A methionine on a helix of Salmonella gallinarum ribonuclease H stands out at this binding site, with much of the starting nanobody's CDR2 gathered around it. The site also takes in neighbouring loops and a cluster of acidic side chains.

Target sequence: MLKQVEIFTDGSCLGNPGPGGYGAILRYRGHEKTFSEGYTLTTNNRMELMAAIVALEALKEHCEVTLSTDSQYVRQGITQWIHNWKKRGWKTAEKKPVKNVDLWKRLDAALGQHQIKWVWVKGHAGHPENERCDELARAAAMNPTQEDSGYQAEA

Starting nanobody: EVQLVESGGGLVQPGRSLTLSCAASGSIFEKDIWGWYRQAPGKQRELVAAIMREQTHLADSVKGRFTISRDNAKNSIYLQMNSLRPEDTALYYCARWEFFPTRKIYWGQGTQVTVSS

Co-folded model of the target and the binder:
Amino acid sequence: MLKQVEIFTDGSCLGNPGPGGYGAILRYRGHEKTFSEGYTLTTNNRMELMAAIVALEALKEHCEVTLSTDSQYVRQGITQWIHNWKKRGWKTAEKKPVKNVDLWKRLDAALGQHQIKWVWVKGHAGHPENERCDELARAAAMNPTQEDSGYQAEA
Amino acid sequence: EVQLVESGGGLVQPGRSLTLSCAASGSIFEKDIWGWYRQAPGKQRELVAAIMREQTHLADSVKGRFTISRDNAKNSIYLQMNSLRPEDTALYYCARWEFFPTRKIYWGQGTQVTVSS
């Protein structure tokens, strides 16, 4: 039987684009590991993706993962867009590059290593772990130490 | 609806100090993030300073010269600007990011700071 783990995620960004950060919590059998990092110039959507990516990539074996996020961007990508993106070689219907494609590819690869159950959270009320992730993400955004080398500003 | 009103801008000589204030109408804001941004003519808006509870952030260009603080009783934040330089000349904006559940961002109208000899 695969290990059953829980992942909670959130991203934050000041000014969007601007300094940002992510927070994630990985929980297994009552034990928790947290992930948080701040970036000097990024976006909220990139930090939402990074939270999931980092936590998934920390898993050392195939797992059954319950992955919680309140990101509508992640939800729409997972439920509506990613199938066609992969079919079209990571291009939009208009044949343009997918925005944040670097992170979407990385997330897709990380998801493929596990059995994923998504939990789409509406706000943070009644979701203390996602609220904790928001606090981690905001604190990281306030003290960014990393460069988001994949971020490309729109002209 | 929260409104942000900046004040304290003006014309000053290099090396002098100014204190900017930003007052918010009617809200409890302890967990919100407050920030100061600036925009010089022909340049993009940049983050200068931010505060969330006790944690502060300062842009590298102003570290050692500027400090940010808050007064919860007055529903206000302040930017103390010391050792002003001509490159600090800009329109300074206050911004507030509400904590959950709304997570709205509010912007002020801006206050001009001009540093000129």

Numbering runs sequentially along each chain, without an antibody scheme. The methionine is target M142, and the acidic cluster includes target D10, E48 and D70. All structures and binding effects described here are computed, not measured. Each variant is compared with the baseline, the best design up to that point.

## Variant 1: position 52

The predicted affinity conferred by M to Y at position 52 exceeds that of the baseline. In CDR2, the binder's methionine lies against target R138 and M142. Tyrosine keeps both and adds A139, suggesting that a broad ring covers this helix better than a thin, flexible chain. Nearby, binder R53 gains a salt bridge to target E135. The swap is carried forward.

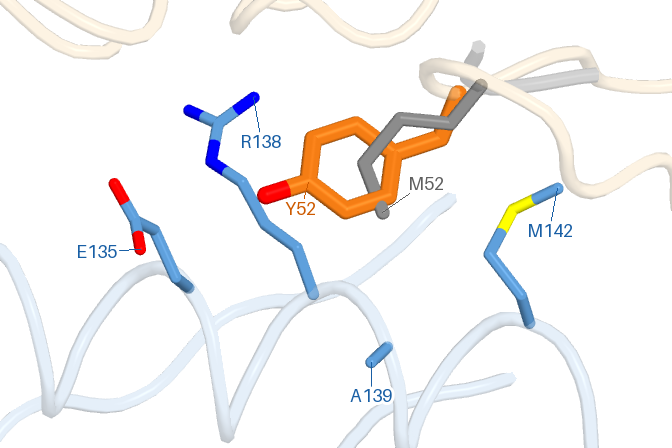
M to Y at position 52, with the old side chain gray, the new one orange, and target E135, R138, A139 and M142 blue. Only one of the repeated predictions is pictured each time, with dashes for its possible hydrogen bonds; the text goes by what most predictions agree on, which may be fewer bonds.

## Variant 2: position 53

Following R to N at position 53, the modelled complex is probably less stable. The arginine pairs with target E135, whereas the shorter, neutral asparagine finds no lasting partner. Losing that charge pair plausibly outweighs the new contacts that appear in CDR3. The baseline keeps R53.

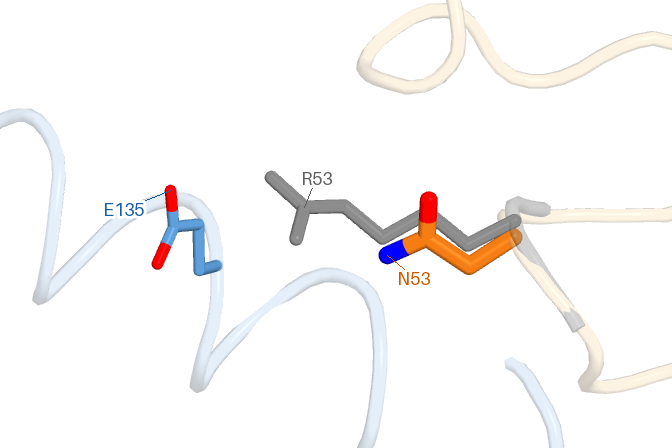
R to N at position 53, beside target E135.

## Variant 3: positions 99 and 100

For F to G at position 99 with F to S at position 100, predicted affinity stays near the baseline level. Binder F99 rests on target E131, D134 and R138, while glycine only grazes the last two. At position 100, packing against target H124 and A125 gives way to serine hydrogen bonds with D10 and E48. These polar contacts may compensate for the lost rings. Neither swap is kept.

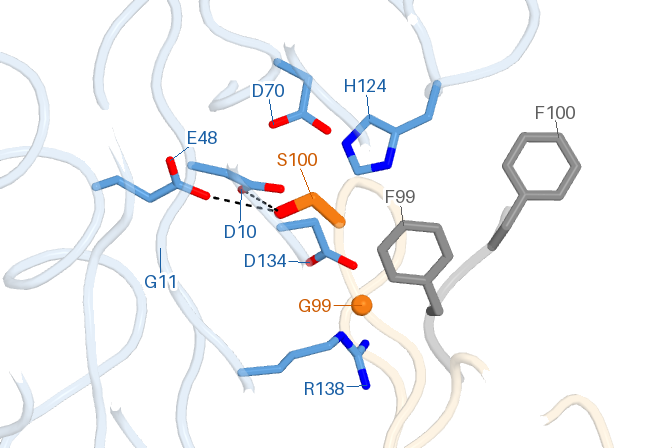
F to G at position 99 and F to S at position 100, with the old binder overlaid on the new pose near target D10, E48, H124, D134 and R138.

## Variant 4: position 103

With R to K at position 103 in place, predicted binding is stronger than for the baseline. Both side chains form salt bridges from CDR3 to target D10, E48 and D70, and lysine also leans on target H124. Since the charge is unchanged, its compact ammonium group may fit among the acids better than arginine's wide guanidinium. K103 joins the baseline.

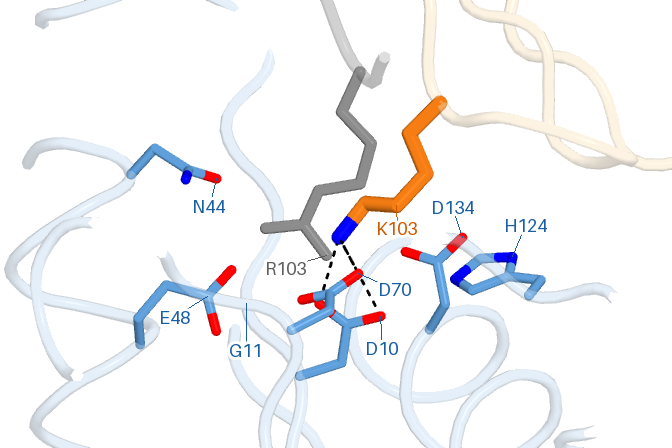
R to K at position 103, among target D10, E48, D70 and H124.

## Variant 5: position 55

The computed affinity conferred by Q to K at position 55 roughly equals that of the baseline. Glutamine hydrogen-bonds to the backbone of target A139 and touches M142. Lysine gives up the bond but lies against both residues, so its hydrocarbon stem may be an adequate substitute. Its charge finds no partner, and Q55 stays.

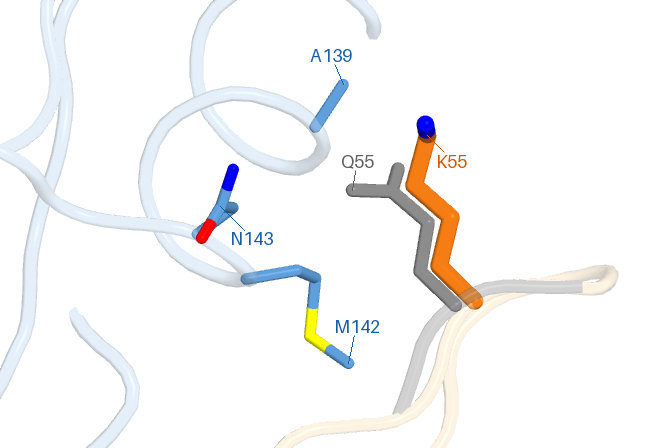
Q to K at position 55, near target A139, M142 and N143.

## Variant 6: positions 52 and 57

Following Y to F at position 52 and H to Y at position 57, the complex is predicted to be slightly more stable. Phenylalanine covers target R138, A139 and M142, as tyrosine does. Binder Y57 retains the histidine's contacts with target P19, M142 and P144 but loses L14, and the backbone of binder F100 gains a hydrogen bond to target D134. The small gain cannot be assigned to either swap, and both are carried forward.

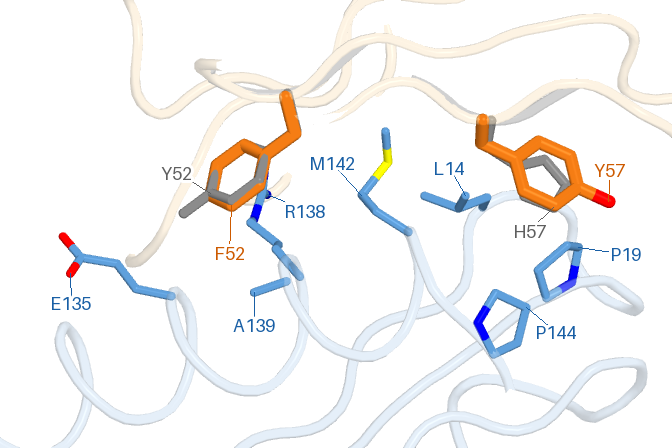
Y to F at position 52 and H to Y at position 57, with target L14, P19, R138, A139, M142 and P144.

## Variant 7: positions 52 and 54

F to Y at position 52, together with E to D at position 54, leaves expected affinity about the same. Either ring meets target R138, A139 and M142, and neither acid at position 54 steadily engages the target. Some contacts lapse elsewhere, including a salt bridge from binder K31 to target E135, without evident cost. The hydroxyl at position 52 appears to matter little. The baseline is unchanged.

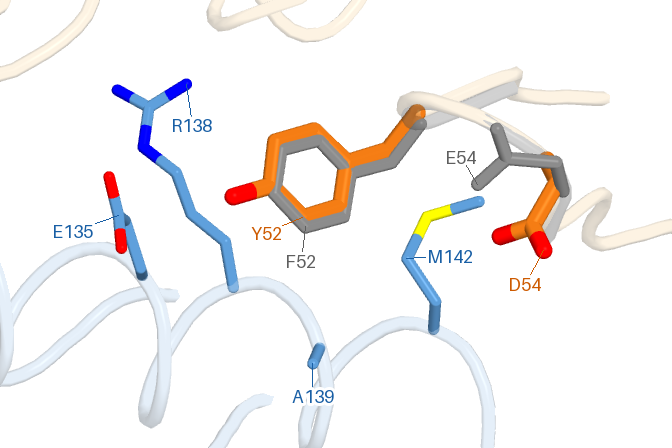
F to Y at position 52 and E to D at position 54, with target E135, R138, A139 and M142.

## Variant 8: positions 97 and 101

With W to Q at position 97 and P to G at position 101 in place, modelled binding is weaker than for the baseline. Position 97 exchanges packing against target L14 for a hydrogen bond to the C13 backbone. Binder P101 sits against target G123 and H124, whereas glycine offers only a main-chain hydrogen bond to G123. Lost nonpolar surface or a floppier CDR3 could be responsible, but this variant does not separate the swaps. Both are dropped.

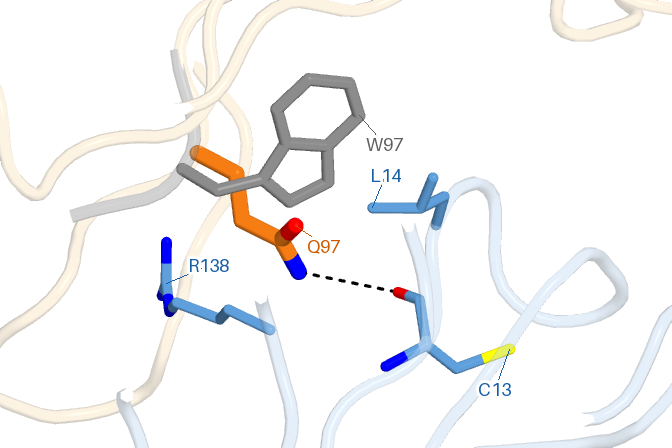
W to Q at position 97, near target C13, L14 and R138.

## Variant 9: positions 57 and 103

For Y to L at position 57 with K to R at position 103, predicted affinity falls below the baseline. Leucine preserves the contacts with target P19, M142 and P144. Arginine still bridges to target D10 and D70 but takes D134 in place of E48. Because arginine also fares worse than lysine in variant 4, it is the likelier cause, though leucine may contribute. Y57 and K103 remain.

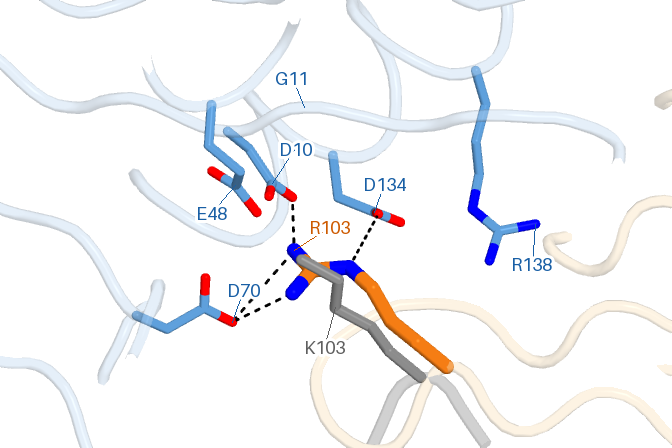
K to R at position 103, among target D10, E48, D70 and D134.

## Variant 10: positions 52 and 55

The predicted affinity conferred by F to Y at position 52 and Q to L at position 55 slightly exceeds that of the baseline. The ring at position 52 keeps the same partners. Leucine forgoes glutamine's hydrogen bond to the backbone of target A139 while still resting on A139 and M142. A hydrophobic side chain may suit those nonpolar neighbours, although its effect is not isolated here. Both swaps enter the baseline.

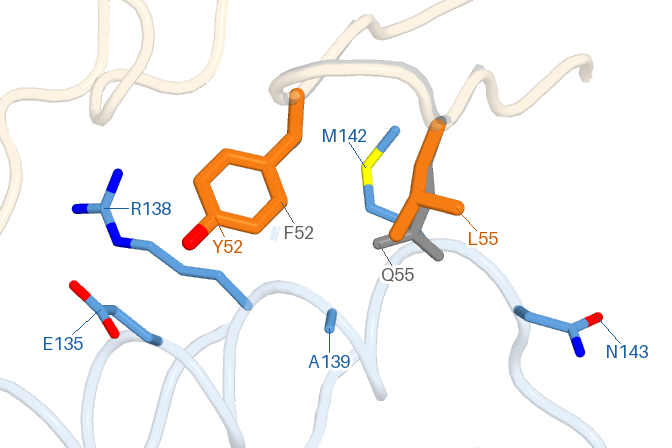
F to Y at position 52 and Q to L at position 55, with target R138, A139, M142 and N143.

## Variant 11: positions 97 and 99

Following W to Q at position 97 and F to G at position 99, the computed complex is more stable. Binder W97 lies across target C13, L14 and G15 and bonds through its backbone to R138, while glutamine instead hydrogen-bonds to the C13 backbone. Binder F99 only brushes the target helix, so glycine sacrifices little. The framework's Y37 shifts its hydrogen bond from the backbone of target L14 to that of G15, and also settles against G15.

Each swap has appeared with a different partner without a gain, and the contacts do not fully explain this one. Removing two bulky rings may let CDR3 seat more comfortably. Both swaps are kept.

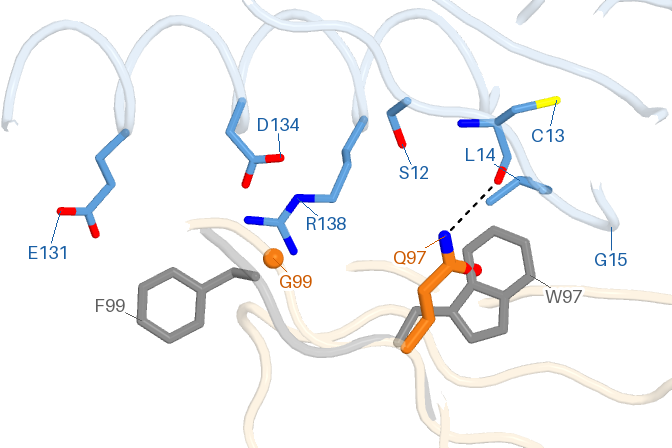
W to Q at position 97 and F to G at position 99, with target C13, L14, G15, E131, D134 and R138.

## Variant 12: position 57

With Y to V at position 57 in place, predicted binding is about the same as for the baseline. Tyrosine spans target P19, M142 and P144, but valine reaches only M142. The proline contacts may therefore add little, or a new contact between binder Y37 and target L14 may offset their loss. Y57 stays.

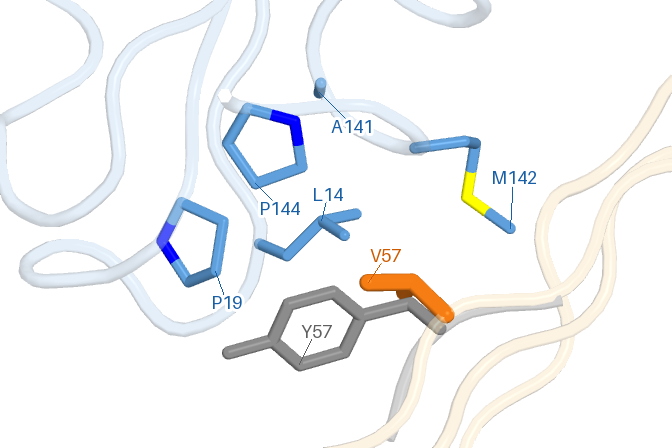
Y to V at position 57, near target L14, P19, M142 and P144.

## Variant 13: position 31

The modelled affinity conferred by K to R at position 31 roughly matches that of the baseline. This CDR1 position keeps its backbone hydrogen bond to target R138. Arginine adds a salt bridge to target E131 but also brings its charge close to the positive R138, so attraction and repulsion may cancel. The baseline retains K31.

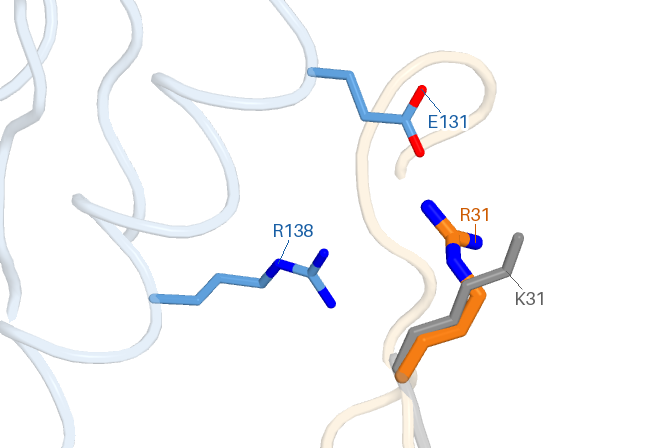
K to R at position 31, beside target E131 and R138.

## Variant 14: position 101

Following P to Q at position 101, the complex is predicted to be less stable. Proline's packing against target G123 and H124 is replaced by a backbone hydrogen bond to H124. Further backbone bonds form, but binder F100 loses contact with target D70, and binder R53 loses its bridge to E135. Proline's rigid ring may both fit this target loop and hold CDR3 in shape, which would also be consistent with variant 8. P101 remains.

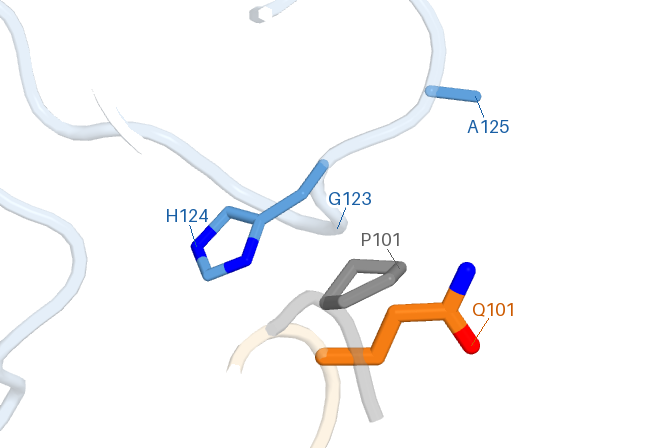
P to Q at position 101, near target G123, H124 and A125.

## The resulting design

Variant 11 is the best design overall, with predicted binding far stronger than at the start. It differs from the starting nanobody by Y52, L55, Y57, Q97, G99 and K103, and its interface is modelled with confidence.

Final nanobody: EVQLVESGGGLVQPGRSLTLSCAASGSIFEKDIWGWYRQAPGKQRELVAAIYRELTYLADSVKGRFTISRDNAKNSIYLQMNSLRPEDTALYYCARQEGFPTKKIYWGQGTQVTVSS

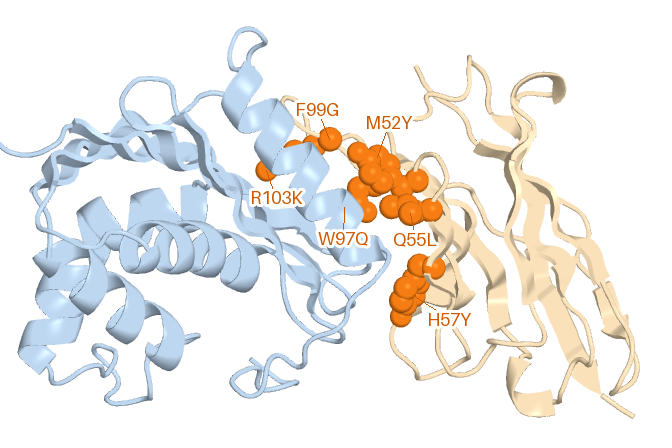
The whole final complex, with the target pale blue, the binder pale orange and the side chains that differ from the start as orange spheres.

Around target M142, the predictions favor a largely nonpolar CDR2 surface. Binder position 52 does well with an aromatic ring, either Y or F. Leucine at 55 and tyrosine at 57 each accompany slight gains, though both positions tolerate alternatives. Binder R53 is probably worth keeping opposite target E135. Binder I33, Y37 and L47 cover the target loop around L14 and G15, but no swap tests them.

In CDR3, the predictions favor lysine at 103 for the acidic cluster and proline at 101 against target G123 and H124. They also favor glutamine at 97 paired with glycine at 99, in a loop whose F100 nestles among target D70, V121, H127, N130, E131 and D134. They argue against arginine at 103, against replacing P101 even when hydrogen bonds result, and against expecting a gain from a salt bridge that brings positive charge close to target R138.